Interviewer: The target is a YdhG-like domain-containing protein from Bacillota.

Target sequence: MTIEKPKTFQEYIERQDETKKEYLYQMEALLKEVLPDAKEKISWGMPTFYMEKNIIHFAAFKTHIGIYPGAKAIDVFKEDLQEYSTSKGAIRIPYQDPLPKKLIQMIALWCYTNRKKEK

Starting minibinder sequence: SREEERRRQLEWLRVFLQDFVKHSLIAGKSVGQIVSALEILRSWVLEEVRGEPESMIRNVRRLFRETIRDVRALQ

Modelled complex:
Amino acid sequence: MTIEKPKTFQEYIERQDETKKEYLYQMEALLKEVLPDAKEKISWGMPTFYMEKNIIHFAAFKTHIGIYPGAKAIDVFKEDLQEYSTSKGAIRIPYQDPLPKKLIQMIALWCYTNRKKEK
Amino acid sequence: SREEERRRQLEWLRVFLQDFVKHSLIAGKSVGQIVSALEILRSWVLEEVRGEPESMIRNVRRLFRETIRDVRALQ
Repeated sequence: MTIEKPKTFQEYIERQDETKKEYLYQMEALLKEVLPDAKEKISWGMPTFYMEKNIIHFAAFKTHIGIYPGAKAIDVFKEDLQEYSTSKGAIRIPYQDPLPKKLIQMIALWCYTNRKKEK
Repeated sequence: SREEERRRQLEWLRVFLQDFVKHSLIAGKSVGQIVSALEILRSWVLEEVRGEPESMIRNVRRLFRETIRDVRALQ
């Protein structure tokens, strides 16, 4: 882990093992597709989609991607998330599994739509 | 409100740090490696919150201090 914080999604992703880069770019792309007006930024060392508030984060781990949509989103989508490892605020998808595009996009859109209601 | 957003940001950081530690241990990282990574992450987060109220900065420092203490206690 380098001392210098990554400044962009590309810088963050390009620091990861070569085998993970395409998977992480796919994650960025599917989120960008559903959140075209959100800003991409690095927050707390993590790729983050932002519009007025943080909407959703993701991070690369050795064997899985971590997705951080907030605890309420995970509760709302509990049934759809049954086959994945979750905690109160995190979703974990192994790199060996294809990204569940529709599910991630539904969660991200929900987070965006409800970002002001989560007060 | 801005204060409510700060609380949400701290909660997301807490969740991420718990996840980071758990999966670093599963991956076979040593306590020393995990602490070193946490210290780097702390520096990044503290730089990001530099303009925030002192209470936010204290909460970030406390969260990292408690996380590092818990990791060291695994030895």

Designer: All structures and outcomes here are computed predictions, not measurements, and real binding may differ.

Interviewer: With the starting binder as the template, what does p.Leu13Tyr do in helix 1?

Designer: It comes out far behind in the prediction. Leu13 rests against the target's Trp44, whereas the tyrosine design cannot be placed reliably. The larger, polar-tipped ring probably fits that space poorly.

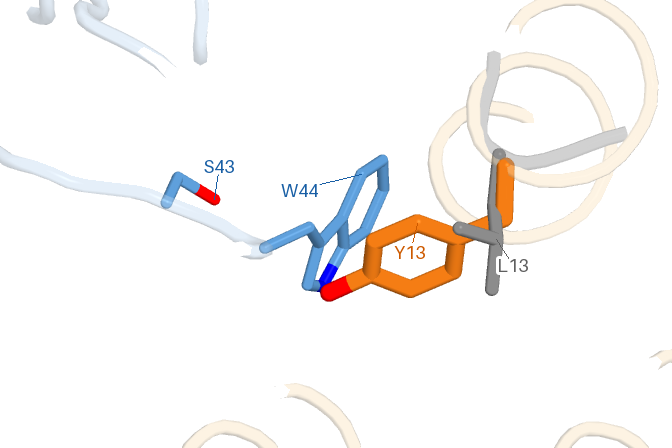
The edit p.Leu13Tyr overlaid on the template's pose, with the old side chain gray, the new one orange, and target Ser43 and Trp44 blue. These views use one predicted model apiece and draw its polar contacts as dashes; only those that persist from model to model count as bonds in the text.

Interviewer: What about p.Glu4Arg, near the binder's N-terminus?

Designer: That is predicted to be neutral, so the template stays. The glutamate grazes target Lys119, while the arginine lies against target Glu118. Charge seems to matter little at this peripheral position.

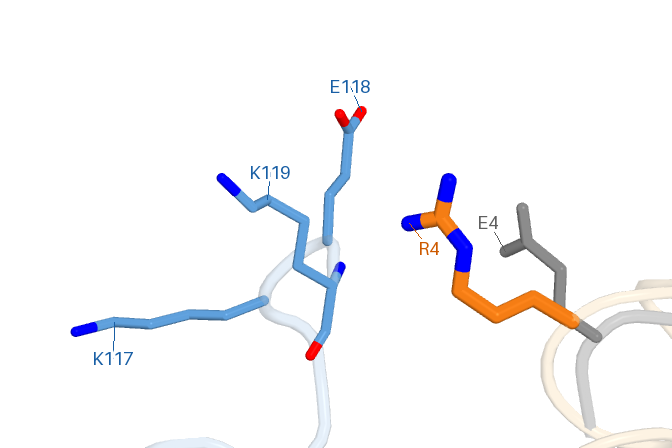
The edit p.Glu4Arg beside target Lys117, Glu118 and Lys119.

Interviewer: And p.Lys22Gln, farther along helix 1?

Designer: It comes out level and is not kept. Lys22 sits near the target's similarly charged Arg92, which glutamine only brushes. Removing that possible repulsion brings no evident gain.

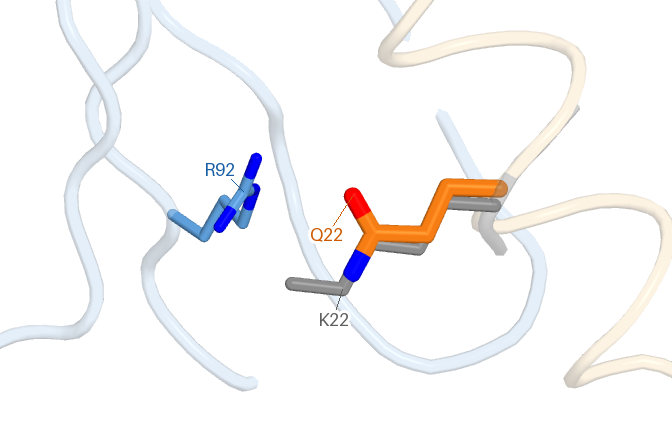
The edit p.Lys22Gln beside target Arg92.

Interviewer: How does p.Glu48Tyr fare in helix 2?

Designer: It is predicted to be strongly deleterious. Glu48 forms a salt bridge with target Lys5 and hydrogen bonds to target Ser43 and the backbone of target Trp44. Tyrosine leaves the binder's placement uncertain, presumably because a phenol cannot reproduce the carboxylate's network.

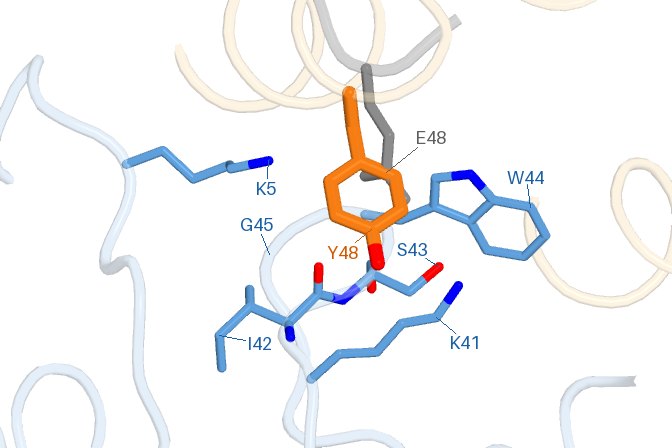
The edit p.Glu48Tyr overlaid on the template's pose, near target Lys5, Ser43 and Trp44.

Interviewer: What happens with p.Leu41Val in the same helix?

Designer: The prediction is essentially unchanged, and leucine stays. Either residue touches target Met1, and with valine the binder's Phe20 and Ala37 also reach that methionine, perhaps compensating for the shorter side chain.

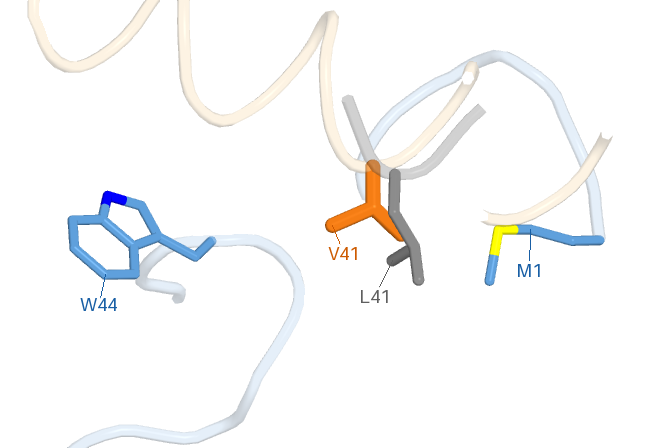
The edit p.Leu41Val with target Met1 and Trp44.

Interviewer: Back in helix 1, what does p.Asp19Gln do?

Designer: This design falls far behind in the prediction. Asp19 touches and hydrogen bonds to target Tyr68 and forms a salt bridge with target Arg92. No dependable complex emerges with the longer, uncharged glutamine, suggesting that polarity alone is insufficient.

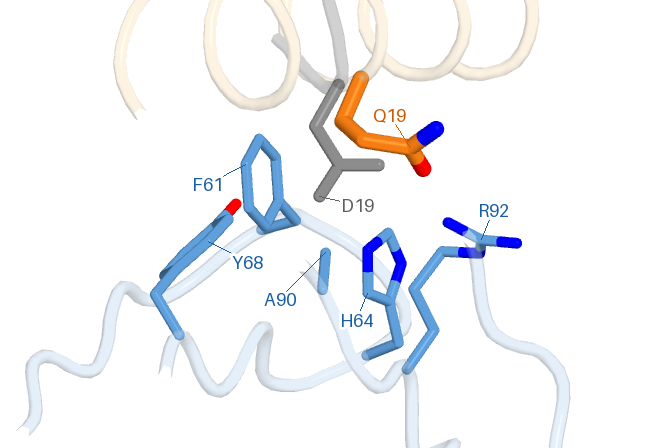
The edit p.Asp19Gln with target Phe61, Tyr68 and Arg92.

Interviewer: And p.Asp19Pro?

Designer: It is predicted to be strongly deleterious, with no trustworthy placement on the target. Proline cannot supply aspartate's polar bonds, and it may also distort the helix.

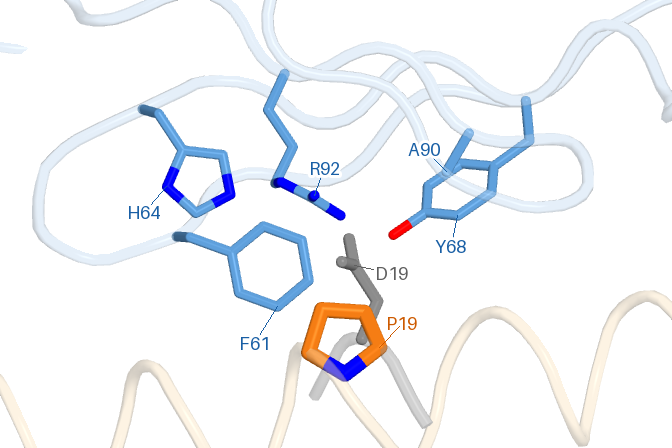
The edit p.Asp19Pro near target Phe61, Tyr68 and Arg92.

Interviewer: What comes of p.Phe16Asp, a turn earlier?

Designer: The prediction puts it far behind. Phe16 nestles among target Met46, Ala59, Phe61 and Tyr68, and with aspartate the binding arrangement is unresolved. A small charged group would probably leave this hydrophobic patch unfilled and be costly to bury.

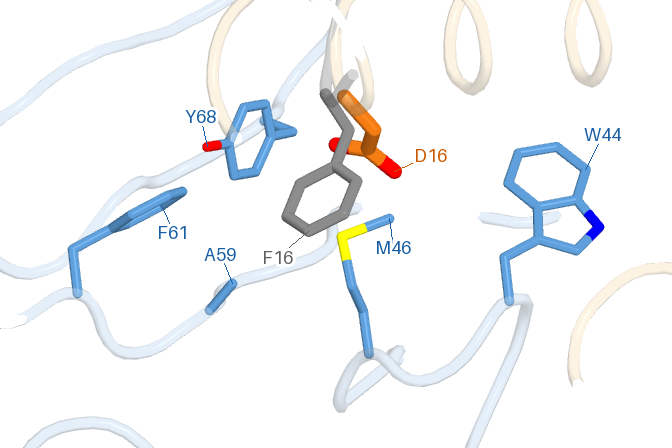
The edit p.Phe16Asp overlaid on the template's pose, among target Met46, Ala59, Phe61 and Tyr68.

Interviewer: How does p.Asp19Val compare with the template?

Designer: It comes out behind, though by less than glutamine or proline. Valine gives up the bonds to target Tyr68 and Arg92 and leans on target Phe61. That nonpolar contact may offer partial compensation.

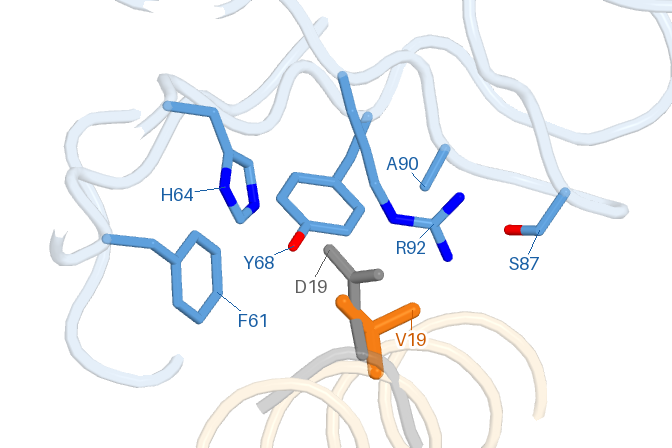
The edit p.Asp19Val beside target Phe61, Tyr68 and Arg92.

Interviewer: What about p.Trp12Thr, also in helix 1?

Designer: It comes out far ahead in the prediction and becomes the template. Trp12 spreads across target Asn54, His57, Pro69 and Gly70, of which threonine retains only His57. Elsewhere, binder Ala37 reaches target Met1, while binder His23 loses its packing and hydrogen bond with target Arg92. These contacts do not readily explain the gain, but removing the bulky indole may let the helix settle better.

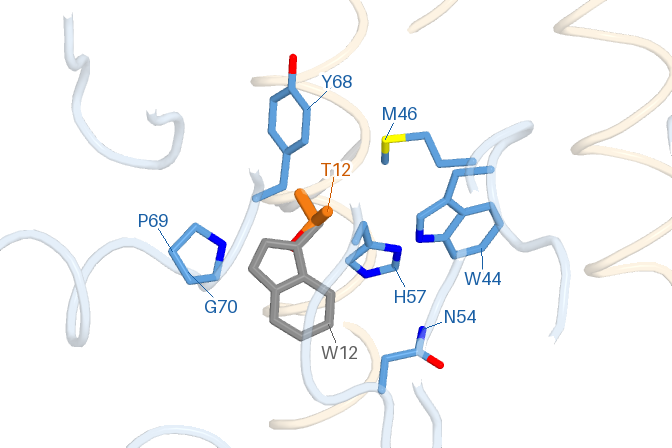
The edit p.Trp12Thr with target Asn54, His57, Pro69 and Gly70.

Interviewer: With Thr12 carried forward, what does p.Glu48Gln do?

Designer: It is predicted to be strongly deleterious, and the complex becomes uncertain. Glutamine has nearly glutamate's shape, so the charged carboxylate appears to matter, perhaps as a better hydrogen bond acceptor for the target's Ser43 and Trp44 backbone.

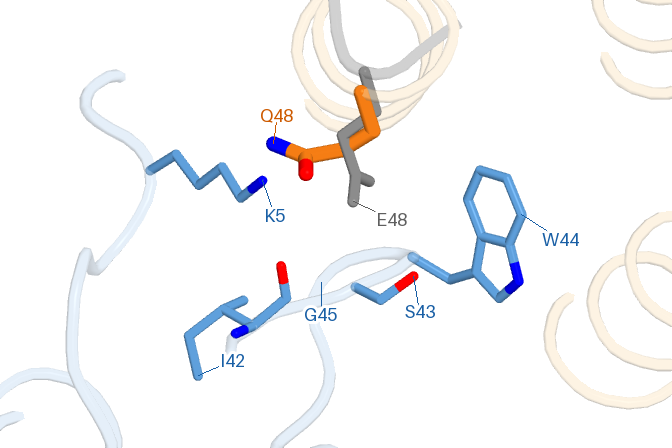
The edit p.Glu48Gln overlaid on the template's pose, near target Lys5, Ser43 and Trp44.

Interviewer: How does p.Thr12Asn fare?

Designer: It lands far behind in the prediction. Threonine touches target His57, whereas asparagine meets target Trp44. Binder His23 regains target Arg92, but binder Val15 loses target Tyr68 and Ala90, and binder Phe16 loses target Phe61. Being small is apparently not enough, and the more polar amide may unsettle neighboring packing.

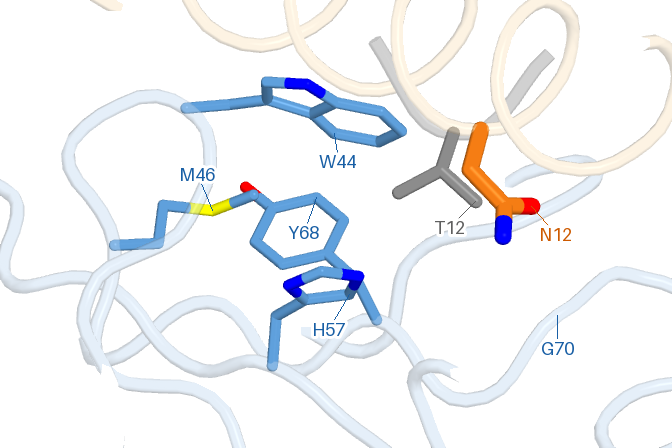
The edit p.Thr12Asn with target Trp44, His57 and Tyr68.

Interviewer: And p.Glu48Trp?

Designer: The predicted effect is strongly deleterious. This design finds no convincing position on the target. As with tyrosine and glutamine, losing the carboxylate's hydrogen bonds is a likely cause.

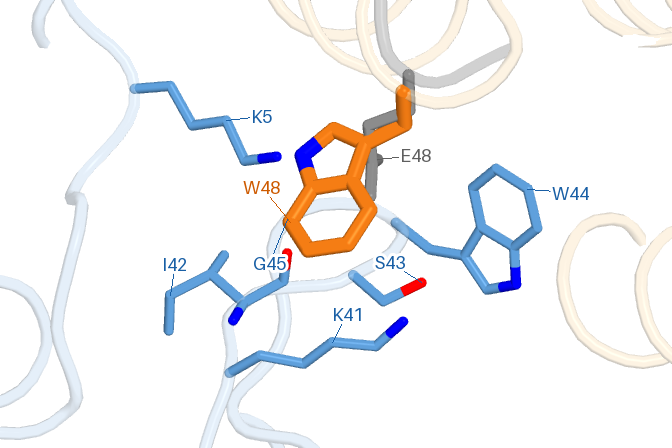
The edit p.Glu48Trp overlaid on the template's pose, beside target Lys5, Ser43 and Trp44.

Interviewer: What does p.Ile40Asp do in helix 2?

Designer: It comes out behind in the prediction. Ile40 touches target Met1 and Ile3, while aspartate keeps only Ile3. The binder's Ala37, Leu41 and Trp44 lose that methionine too, suggesting that the charge disrupts a hydrophobic cradle for the target's N-terminus.

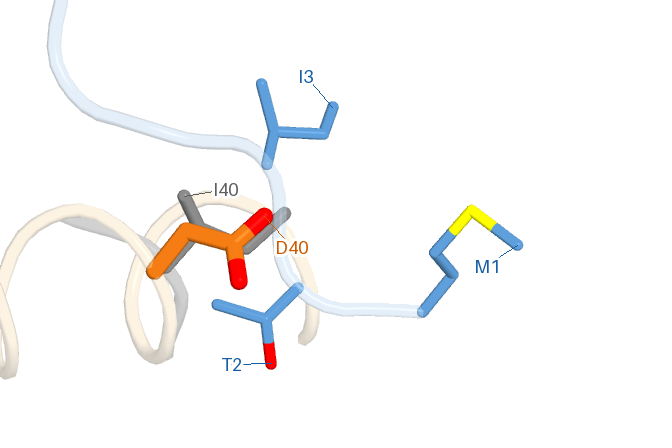
The edit p.Ile40Asp with target Met1, Thr2 and Ile3.

Interviewer: What about p.Glu5Lys, early in helix 1?

Designer: That edit is predicted to be deleterious. Glu5 lies against target Lys53, but the new lysine only skims target Glu52 and Lys53. Like charges may keep the lysines apart, and the design trails despite a new backbone hydrogen bond from binder Gln9 to target Trp44.

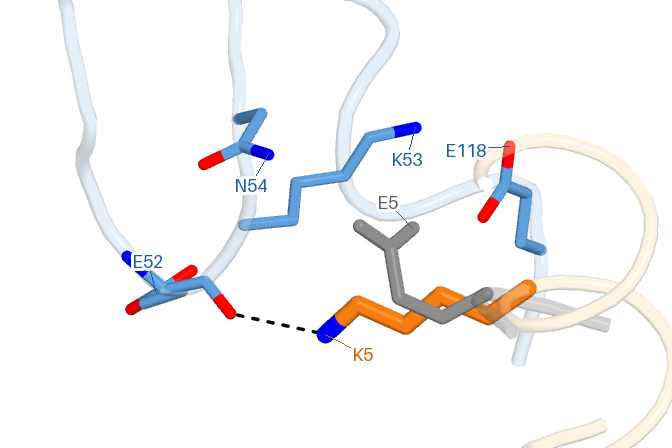
The edit p.Glu5Lys near target Glu52, Lys53 and Asn54.

Interviewer: How does p.Leu41Trp turn out?

Designer: Far behind in the prediction. The position trades its contact with target Met1 for packing against target Trp44 and a hydrogen bond to that residue's backbone, while binder His23 regains target Arg92. Since valine is tolerated in the earlier template, excess bulk is a plausible problem despite these new contacts.

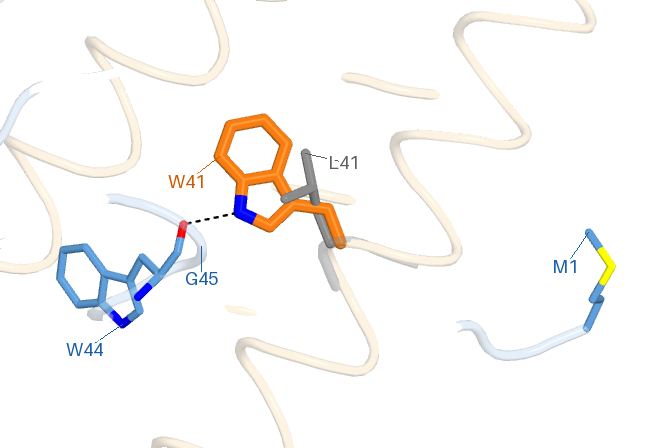
The edit p.Leu41Trp with target Met1, Trp44 and Gly45.

Interviewer: And p.Val15Met, midway along helix 1?

Designer: It is predicted to be deleterious. Valine fits against target Tyr68, Gly89 and Ala90, while methionine keeps only Gly89. A salt bridge appears between binder Glu11 and target Lys88, but the compact branched side chain still seems the better match.

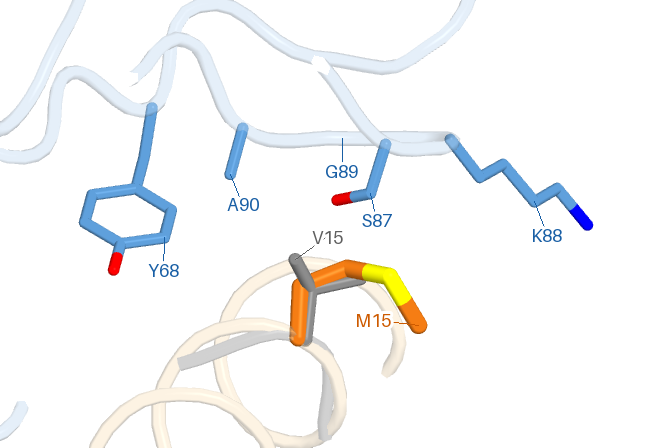
The edit p.Val15Met with target Tyr68, Lys88, Gly89 and Ala90.

Interviewer: What does p.Asp19Phe do on this template?

Designer: The design comes out far behind. Phenylalanine touches target Phe61 and Ala90 but forfeits the hydrogen bond to target Tyr68 and the salt bridge to target Arg92. Nonpolar packing appears unable to replace those bonds.

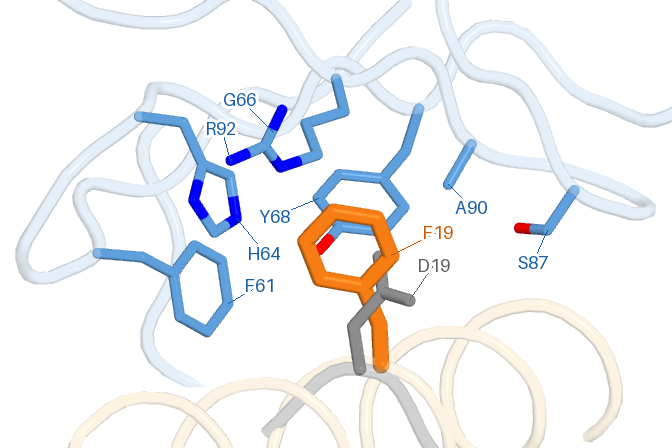
The edit p.Asp19Phe among target Phe61, Tyr68, Ala90 and Arg92.

Interviewer: What about p.Val45Ala in helix 2?

Designer: It is predicted to be beneficial and is kept. Like valine, alanine touches target Trp44. Binder Thr12 now meets that tryptophan too, and binder Gln9 swaps packing against it for a backbone hydrogen bond. Binder Glu5 gains a hydrogen bond to the backbone of target Asn54, while binder Ala37 loses target Met1. The smaller, helix-favoring alanine may let the helices close around the target's tryptophan.

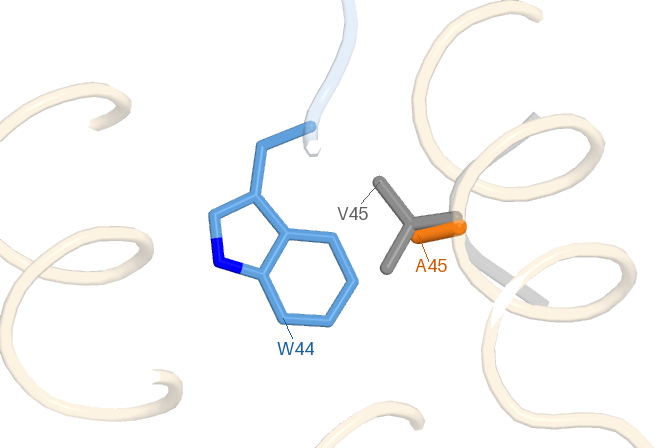
The edit p.Val45Ala beside target Trp44.

Interviewer: Which design is best overall?

Designer: The one carrying p.Trp12Thr and p.Val45Ala, which comes out far ahead of the start and has a confidently predicted interface.

Final sequence: SREEERRRQLETLRVFLQDFVKHSLIAGKSVGQIVSALEILRSWALEEVRGEPESMIRNVRRLFRETIRDVRALQ

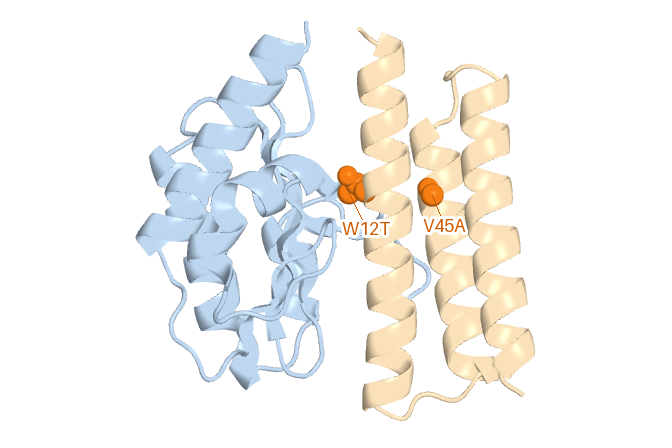
The final complex, with the target pale blue, the binder pale orange, and the side chains changed by p.Trp12Thr and p.Val45Ala as orange spheres.

Interviewer: What does this target want from a binder?

Designer: The predictions favor two acidic anchors: Asp19 facing target Tyr68 and Arg92, and Glu48 facing the target's Ser43 and Trp44 backbone. Every replacement tried at either comes out behind, even glutamine.

They also favor well-fitted hydrophobic residues, with Phe16 against target Met46, Phe61 and Tyr68, Leu13 against target Trp44, and compact Val15 against target Tyr68, Gly89 and Ala90. The binder's Ile40, Leu41 and Trp44 hold the target's N-terminal stretch, although no edit tests that tryptophan. Small side chains are preferred at two binder positions flanking target Trp44, specifically threonine at 12 and alanine at 45, and binder Glu5 suits target Lys53.

The predictions argue against aspartate at binder positions 16 and 40, lysine at 5, asparagine at 12, methionine at 15, and large aromatic rings at 12, 13 and 41, even where they bring more contacts.